# Fitting an antibody to an Arf-GAP domain

How do you grip a surface that mixes long, charged side chains with small polar ones? On this Arf-GAP domain-containing protein, one helix presents Glu11, Lys15, Arg18 and Glu19, while another offers little more than threonine, serine and glycine. An antibody Fv must find both polar partners and surfaces to pack against. All structures and binding effects here were computed, not measured in a laboratory.

Target: MAASAKRKQEEKHLKLLREMSSLPPNRKCFDCDQRGPTYTDMTVGSFVCTSCSGILRGLNPPHRVKSISMTTFTQQEIEFLQKHGNEVSINYRIPSDKHF

Starting Fv: VH: EVKLHQSGAELVNPGASVKISCKAPGYTFSLYKTEWVKQRPGHGLEWIGEIDIWDGLINYNEKFKDKATFTADTSSNTAYMQLSSLTSDDSAVYYCAKDLFDYWGQGTTVTVSS VL: DIELTQSPSSMYASLGERVTITCKASQDSSFALNWFQQKPGKSPKTLIYHTDDLMDGVPSRFSGSGSGQDYSLIISSLEFEDMGIYYCLQLFRLPYTFGGGTKLELK

Computed backbone of the complex, before any changes:
């Protein structure tokens, strides 16, 4: 009972994330423009590819990154991403020269 | 729980085609990618490619772009990989996997006879 | 393509022993590295994703570490059920590529 309800909640959140990541501003990685993001950058509210998620995790200070499909999101995290996304988060973008 | 059930072993003639199914009843199929992998005895594993069921985006490994074709049927929660123009080099175990390899199917052995 | 080199290719270890398996990437893979186990007659089973994140249901004796080009899978205290072949997998750059495997056998 509780495990089945938990799975349904997780897939509800995943569906919202898939809907958000399919919107034109979000369907490309925020940092490198590769299509099909697989992670979120929870520090700035952007959608990124797996390779950029690793780079962001290695920054100083590191960004908090979460796998879209392999982690669970809270309702607050979903709402944060709904309010931001790649288009809104452009104002908080880390300069690309820090990715090297 | 999460299960990927692949179609059974295939014995096929050179030059023929084979279609491997990957049925995914334990999760909401349309939310996830399906990955495809080739494993030959003694040769390790090779990524064939992936299909994102949500938006239909397909990425093929360049090595397999003329060999493999991915399709899916969301009404039956099944992904398919067709291998064409089979040769002995195509004899292998083929796996499907859910999303970025979080869960794997049991494998499908394809044997191309002479 | 990013080439992954695992070491050792095979090994024997005793129950309770700490086991370390390494994976060296030909280029920086920036934490985008997974580990999975394959036992004879069984589906492959992913243990760790993104270098050190443990999959649900995987025993806590498994851990991962690394960055850049150098990654490790660690079994803190070997159990009988841990026999099998271990692979690393990079998800940093297409095409995704696999290590050659490490066969772990009990003494």
């Amino acid at each position: 009972m509780a495990a089945s309800a938990k799975r349904k909640q997780e897939e509800k959140h995943l569906k919202l994330l898939r809907e958000m990541s399919s919107l034109p501003p979000n369907r490309k990685c925020f940092d490198c423009d590769q299509r099909g993001p697989t992670y979120t950058d929870m520090t700035v509210g952007s959608f990124v590819c797996t390779s950029c998620s690793g780079i962001l995790r290695g920054l100083n200070p590191p960004h908090r990154v979460k796998s879209i499909s392999m982690t669970t999101f809270t309702q607050q995290e979903i709402e944060f991403l709904q309010k931001h996304g790649n288009e809104v988060s452009i104002n908080y973008r880390i300069p690309s020269d820090k990715h090297f | 729980e999460v299960k990927l059930h692949q179609s059974g072993a295939e014995l096929v003639n050179p030059g023929a085609s084979v279609k491997i199914s990957c049925k995914a009843p334990g999760y909401t199929f349309s939310l996830y990618k399906t990955e495809w992998v080739k494993q030959r005895p003694g040769h390790g594993l090779e990524w064939i490619g992936e299909i994102d069921i949500w938006d239909g985006l397909i990425n093929y490994n360049e090595k397999f772009k003329d060999k493999a074709t991915f399709t899916a049927d969301t009404s039956s929660n099944t992904a398919y990989m067709q291998l064409s123009s089979l040769t002995s080099d195509d004899s292998a175990v083929y796996y499907c996997a859910k999303d970025l390899f979080d869960y794997w199917g049991q494998g499908t052995t394809v044997t191309v006879s002479s | 393509d990013i080439e992954l080199t695992q070491s050792p290719s095979s090994m024997y270890a005793s129950l309770g022993e700490r086991v370390t398996i390494t994976c060296k990437a030909s280029q920086d893979s920036s934490f985008a590295l997974n580990w999975f186990q394959q036992k004879p007659g069984k589906s492959p089973k992913t243990l760790i994703y993104h270098t050190d994140d443990l999959m649900d249901g995987v025993p806590s004796r498994f851990s991962g570490s690394g960055s850049g080009q150098d990654y490790s899978l660690i079994i803190s205290s070997l159990e009988f059920e841990d026999m099998g072949i271990y692979y690393c997998l990079q998800l940093f750059r297409l095409p995704y590529t696999f290590g050659g495997g490490t066969k772990l056998e009990l003494k």

H: and L: mark heavy- and light-chain residues, numbered sequentially along each chain; unprefixed residues belong to the target. Each mutant was compared with the working design, the best one up to that point.

## H:Asp55 to Trp

The predicted binding of this mutant was judged equivalent to that of the starting design. In CDR-H2, the aspartate had no steady contact, whereas tryptophan lay against Ser21, Ser22, Arg27, Gly36 and Pro37. However, H:Asp52 lost its salt bridge to Arg18, perhaps cancelling the gain. The replacement was set aside.

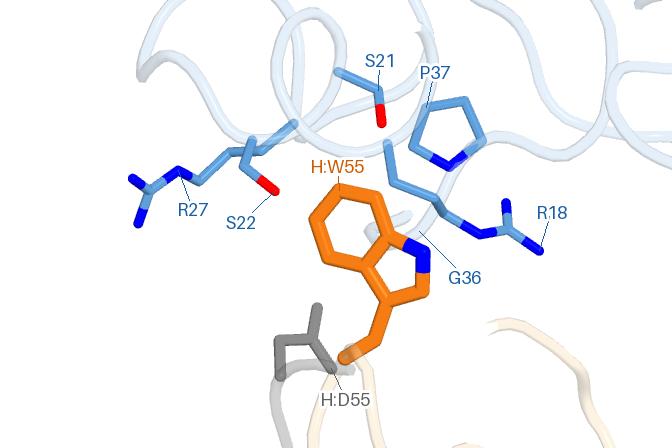
H:Asp55 to Trp near Arg18, Ser22, Arg27 and Pro37, with the old side chain gray, the new one orange and target residues blue. The close-ups each come from a single predicted structure, whose polar contacts are dashed; the description keeps to bonds found in a majority of the models.

## L:Leu91 to Phe

This CDR-L3 replacement was predicted to leave complex formation unaffected. Leucine grazed Thr50, and phenylalanine only brushed Thr50 and Tyr39. Nearby, L:His50 traded a hydrogen bond to Ser53 for one to Tyr39. Leucine stayed.

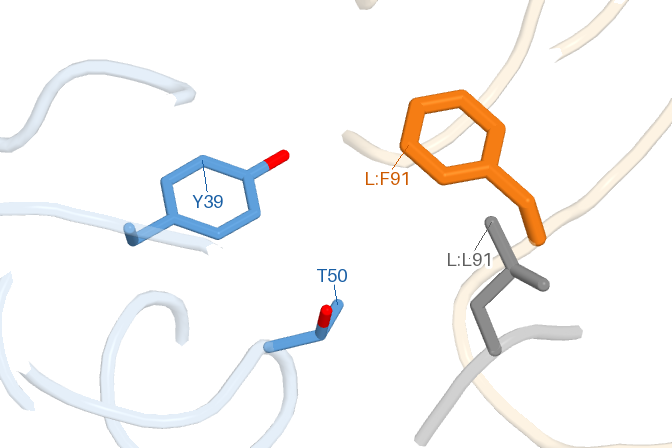
L:Leu91 to Phe beside Tyr39 and Thr50.

## L:Leu91 to Tyr

With tyrosine here, the modelled complex seemed just as tightly bound. It also made only glancing contact with Tyr39 and Thr50. Neither ring was kept, and this position probably sat too far from the target to benefit.

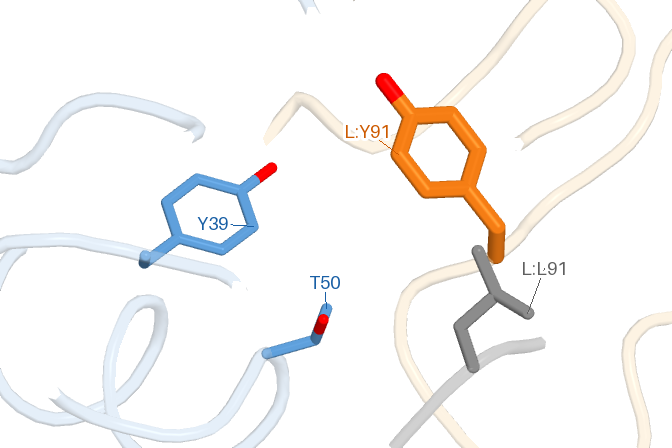
L:Leu91 to Tyr beside Tyr39 and Thr50.

## L:Asp52 to Arg

Engagement with the target was expected to be preserved after this CDR-L2 charge reversal. The salt bridge to Arg57 gave way to two arginines packed together despite their like charges. Neighboring L:Asp53 picked up a bridge to Arg57, which may have compensated. The working design kept its aspartate.

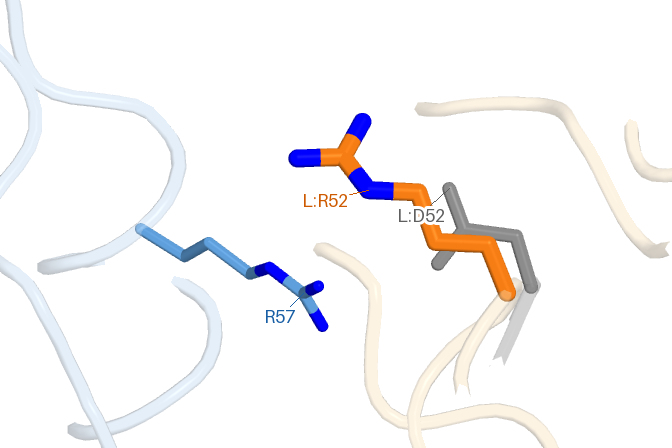
L:Asp52 to Arg next to Arg57.

## H:Thr28 to Ser

This CDR-H1 replacement left the Fv a stronger predicted binder and entered the working design. Serine retained the backbone hydrogen bond to Glu11 but lost threonine's side-chain bond. Elsewhere, H:Asp55 gained a hydrogen bond to Ser22 and H:Asp99 lost one to Ser69. These exchanges did not clearly explain the improvement.

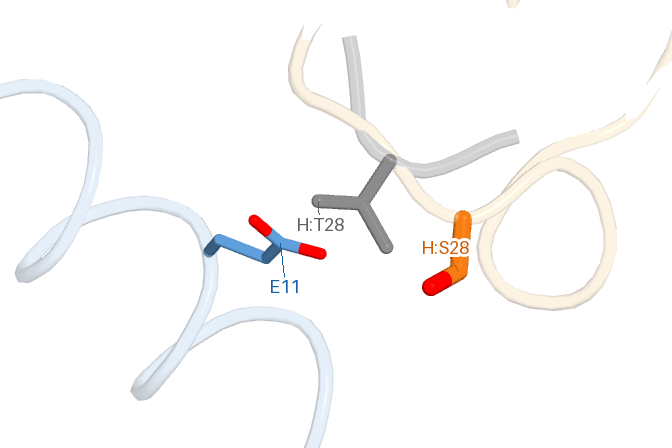
H:Thr28 to Ser next to Glu11.

## L:Ala32 to Leu

Predicted affinity rose sharply for this CDR-L1 mutant, which became the working design. Alanine had scarcely reached Thr50; leucine packed against Thr50, Ser51 and Gly54. Small residues leave a helix face open, and the longer nonpolar side chain plausibly filled that space. H:Tyr32 also gained contacts with Glu11, Leu14 and Ser69.

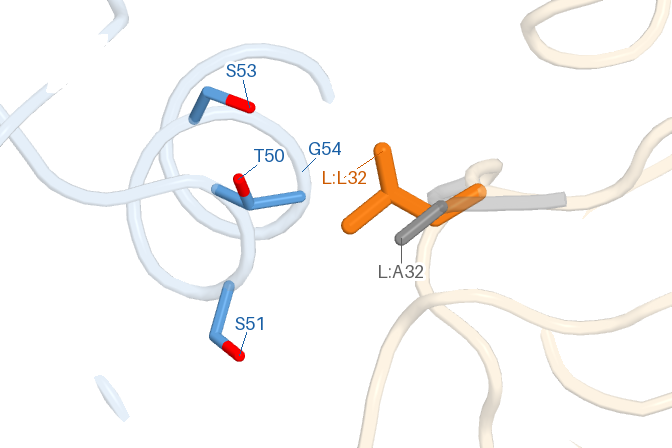
L:Ala32 to Leu against Thr50, Ser51, Ser53 and Gly54.

## H:Trp54 to Phe

Against the working design, this CDR-H2 mutant's predicted binding was judged far worse. Phenylalanine still packed on Arg18 and Glu19, but tryptophan's hydrogen bonds to Ser22 and the Arg18 backbone vanished. A phenyl ring lacks the indole NH donor, so aromatic packing alone appeared insufficient. Tryptophan stayed.

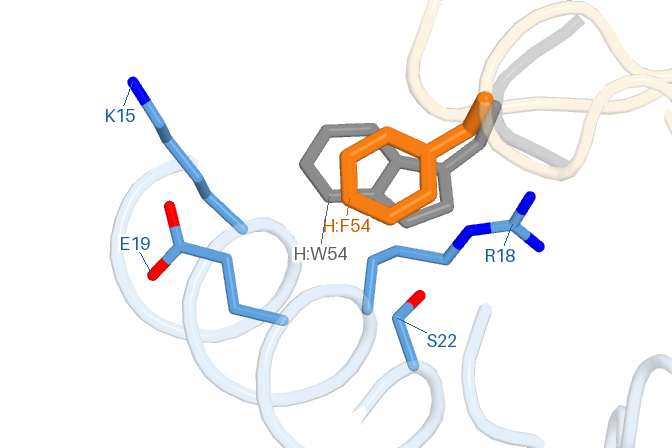
H:Trp54 to Phe near Lys15, Arg18, Glu19 and Ser22.

## H:Leu57 to Pro

Proline at this CDR-H2 position was predicted to disfavor complex formation and was dropped. Leucine had rested against Arg35, which proline hardly reached, and hydrogen bonds to Glu11 and Ser69 disappeared elsewhere. Lost packing or a constrained backbone may have outweighed a new salt bridge from H:Asp55 to Arg27.

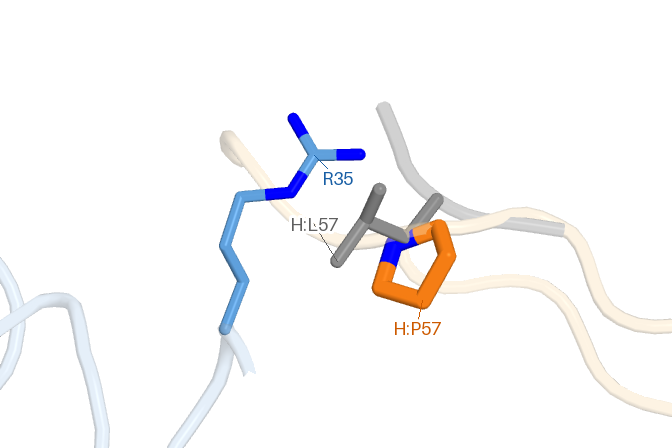
H:Leu57 to Pro near Arg35, with the old binder overlaid on the new pose.

## H:Lys33 to Gly

With glycine at this CDR-H1 position, the modelled complex seemed much more loosely bound. Lysine had only skimmed Arg18, Thr38 and Thr50, and glycine made no steady contact. Yet the pose shifted, and the loop lost contacts with Glu11 and Leu14. Lysine, which was retained, may have supported the loop's shape.

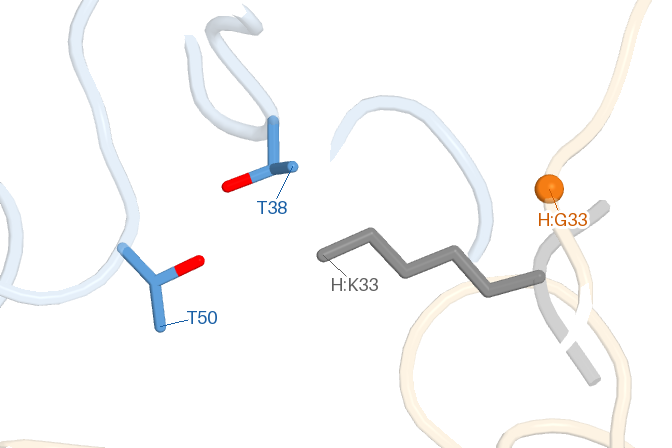
H:Lys33 to Gly near Thr38 and Thr50.

## H:Asp52 to Glu

This CDR-H2 replacement was expected to impair engagement severely and was rejected. Aspartate had formed a salt bridge with Arg18; glutamate, one methylene longer, merely grazed Gly36 and Thr38. H:Trp54 also lost its packing on Glu19, and CDR-H1 its hydrogen bonds to Glu11. Keeping the charge apparently could not make up for the altered geometry.

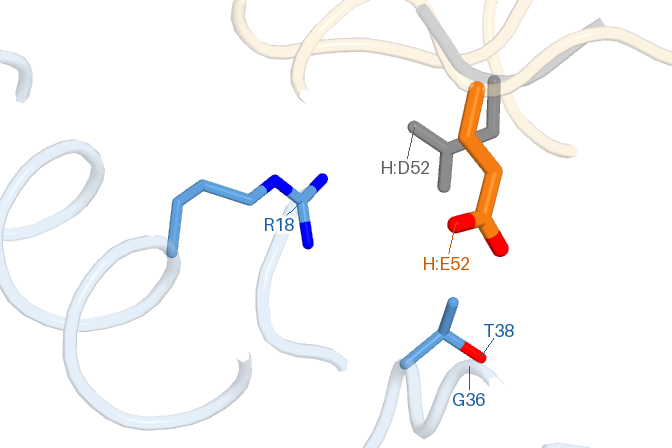
H:Asp52 to Glu near Arg18, Gly36 and Thr38.

## L:Ser30 to Leu

Leucine at this CDR-L1 position left the Fv a much weaker predicted binder, so serine remained. Serine had sat against Gly54, possibly with no room for anything bulkier. The mutant could not be placed reliably on the target, leaving that explanation tentative.

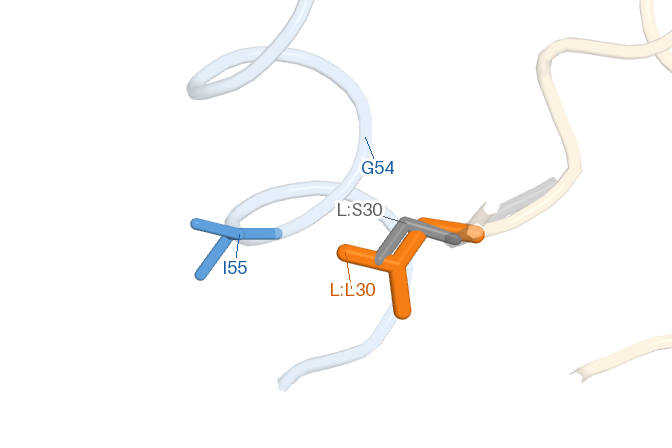
L:Ser30 to Leu near Gly54 and Ile55.

## H:Asp55 to Trp, with H:Ser28 and L:Leu32 present

Predicted affinity went up, and this mutant became the working design. It gave up a salt bridge that H:Asp55 had by then formed with Arg18. Tryptophan again covered Ser21, Ser22, Arg27, Gly36 and Pro37, now adding backbone-mediated hydrogen bonds with Arg35, Gly36 and Pro37. This time H:Asp52 also kept its bridge to Arg18. Those differences may explain why a previously neutral replacement helped.

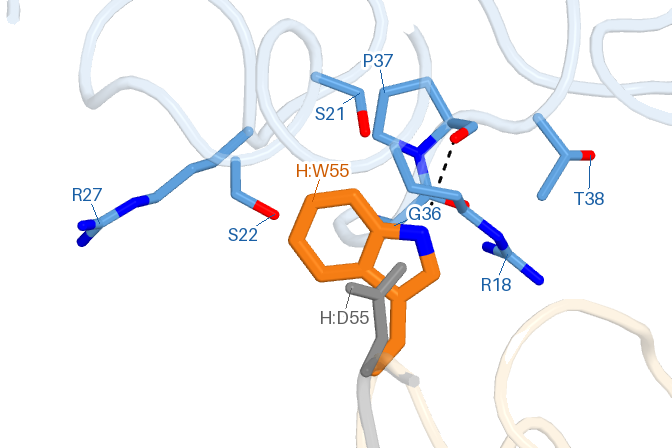
H:Asp55 to Trp among Arg18, Ser21, Ser22, Arg27, Gly36 and Pro37.

## H:Leu100 to Asp

This CDR-H3 mutant's predicted binding was judged about equal to the working design's. Leucine had packed on Tyr39, whereas aspartate hydrogen-bonded to it and touched Met70. Tyrosine offers both a ring and a hydroxyl, so either partner may have suited it. Leucine was retained.

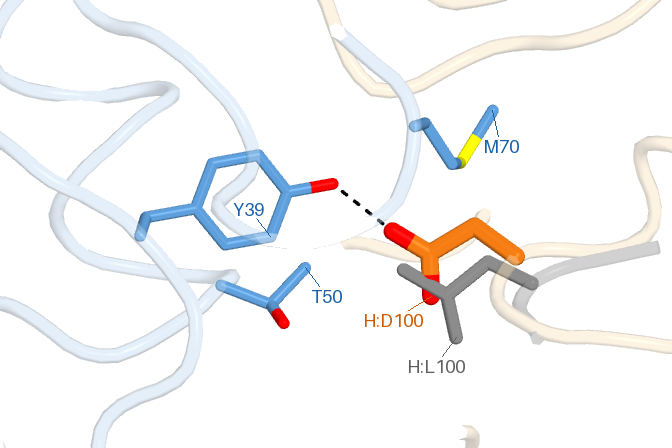
H:Leu100 to Asp near Tyr39, Thr50 and Met70.

## H:Trp54 to Asp

Aspartate here was predicted to strongly disfavor complex formation and was discarded. It formed a salt bridge with Arg27 but lost tryptophan's contacts with Arg18, Glu19 and Ser22. The pose moved, and H:Leu31 left Leu14 and Lys15. As with phenylalanine, the result suggested a need for both a broad ring and a hydrogen-bond donor.

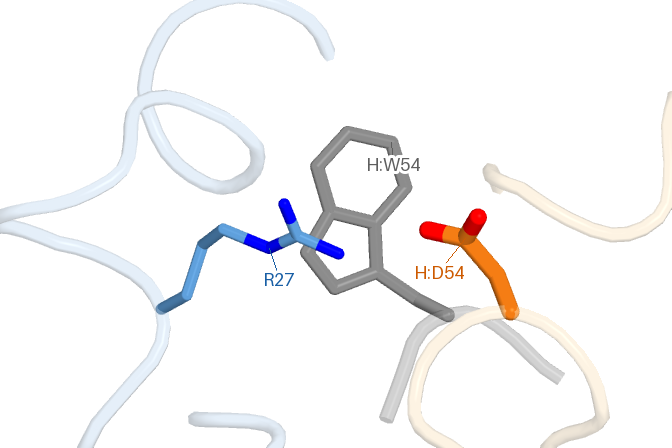
H:Trp54 to Asp near Arg27, with the old binder overlaid on the new pose.

## H:Asp52 to Pro

With proline here, the modelled complex seemed far looser, so aspartate stayed. The Arg18 salt bridge disappeared, and proline found no steady partner. H:Trp54 lost its bond to the Arg18 backbone and, as with glutamate, its packing on Glu19. Aspartate may therefore have helped position that tryptophan as well.

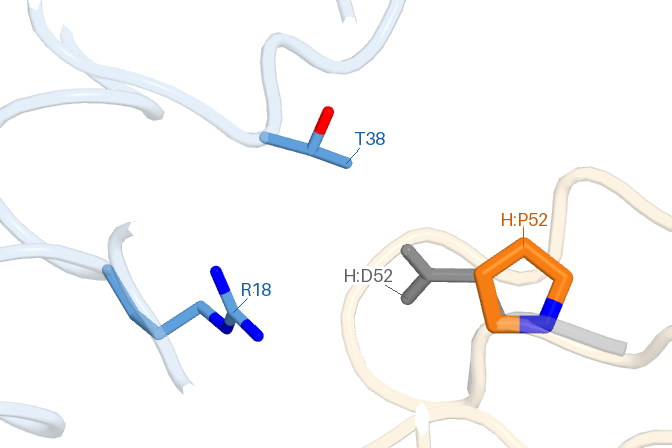
H:Asp52 to Pro near Arg18 and Thr38.

## H:Leu31 to Phe

Engagement was expected to be preserved with this CDR-H1 replacement, which was not adopted. Leucine had packed on Glu11, Leu14 and Lys15; phenylalanine swapped Glu11 for Arg18 and kept the backbone hydrogen bond to Arg18. The added packing may have offset the loss of bonds from H:Ser28 to Glu11 and from H:Asp52 and H:Trp54 to Arg18.

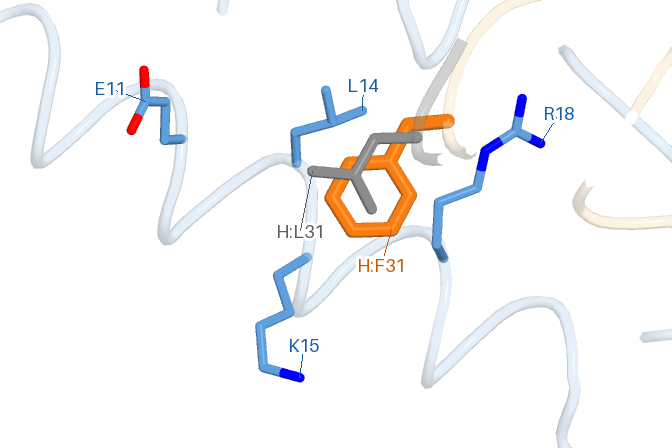
H:Leu31 to Phe against Glu11, Leu14, Lys15 and Arg18.

## The resulting design

The best design combined H:Thr28 to Ser, L:Ala32 to Leu and H:Asp55 to Trp. It was predicted to bind far better than the starting Fv, with a confidently modelled interface.

Final Fv: VH: EVKLHQSGAELVNPGASVKISCKAPGYSFSLYKTEWVKQRPGHGLEWIGEIDIWWGLINYNEKFKDKATFTADTSSNTAYMQLSSLTSDDSAVYYCAKDLFDYWGQGTTVTVSS VL: DIELTQSPSSMYASLGERVTITCKASQDSSFLLNWFQQKPGKSPKTLIYHTDDLMDGVPSRFSGSGSGQDYSLIISSLEFEDMGIYYCLQLFRLPYTFGGGTKLELK

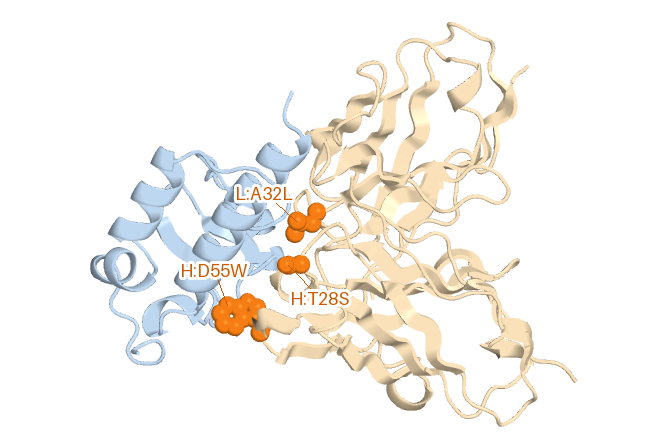
The final complex, with the target pale blue, the binder pale orange and the replaced side chains as orange spheres.

## What this target wants

The predictions favor a CDR-H2 built around Arg18 and its surroundings: a short acid at H:52, tryptophan at H:54 for packing and hydrogen bonding, and leucine at H:57 against Arg35. A second tryptophan at H:55 can cover Ser21, Ser22 and the Arg35 to Pro37 loop, though it helped only once H:Ser28 and L:Leu32 were present. In the light chain, they favor leucine at L:32 against Thr50, Ser51 and Gly54, with a small serine at L:30.

Along Glu11 to Lys15, the models prefer serine to threonine at H:28 and accept leucine or phenylalanine at H:31. Positions L:52, L:91 and H:100 tolerated the alternatives tried, without predicted gain. The changes to avoid are proline at H:52 or H:57, a longer acid at H:52, loss of the indole at H:54, glycine at H:33 and, probably, added bulk at L:30.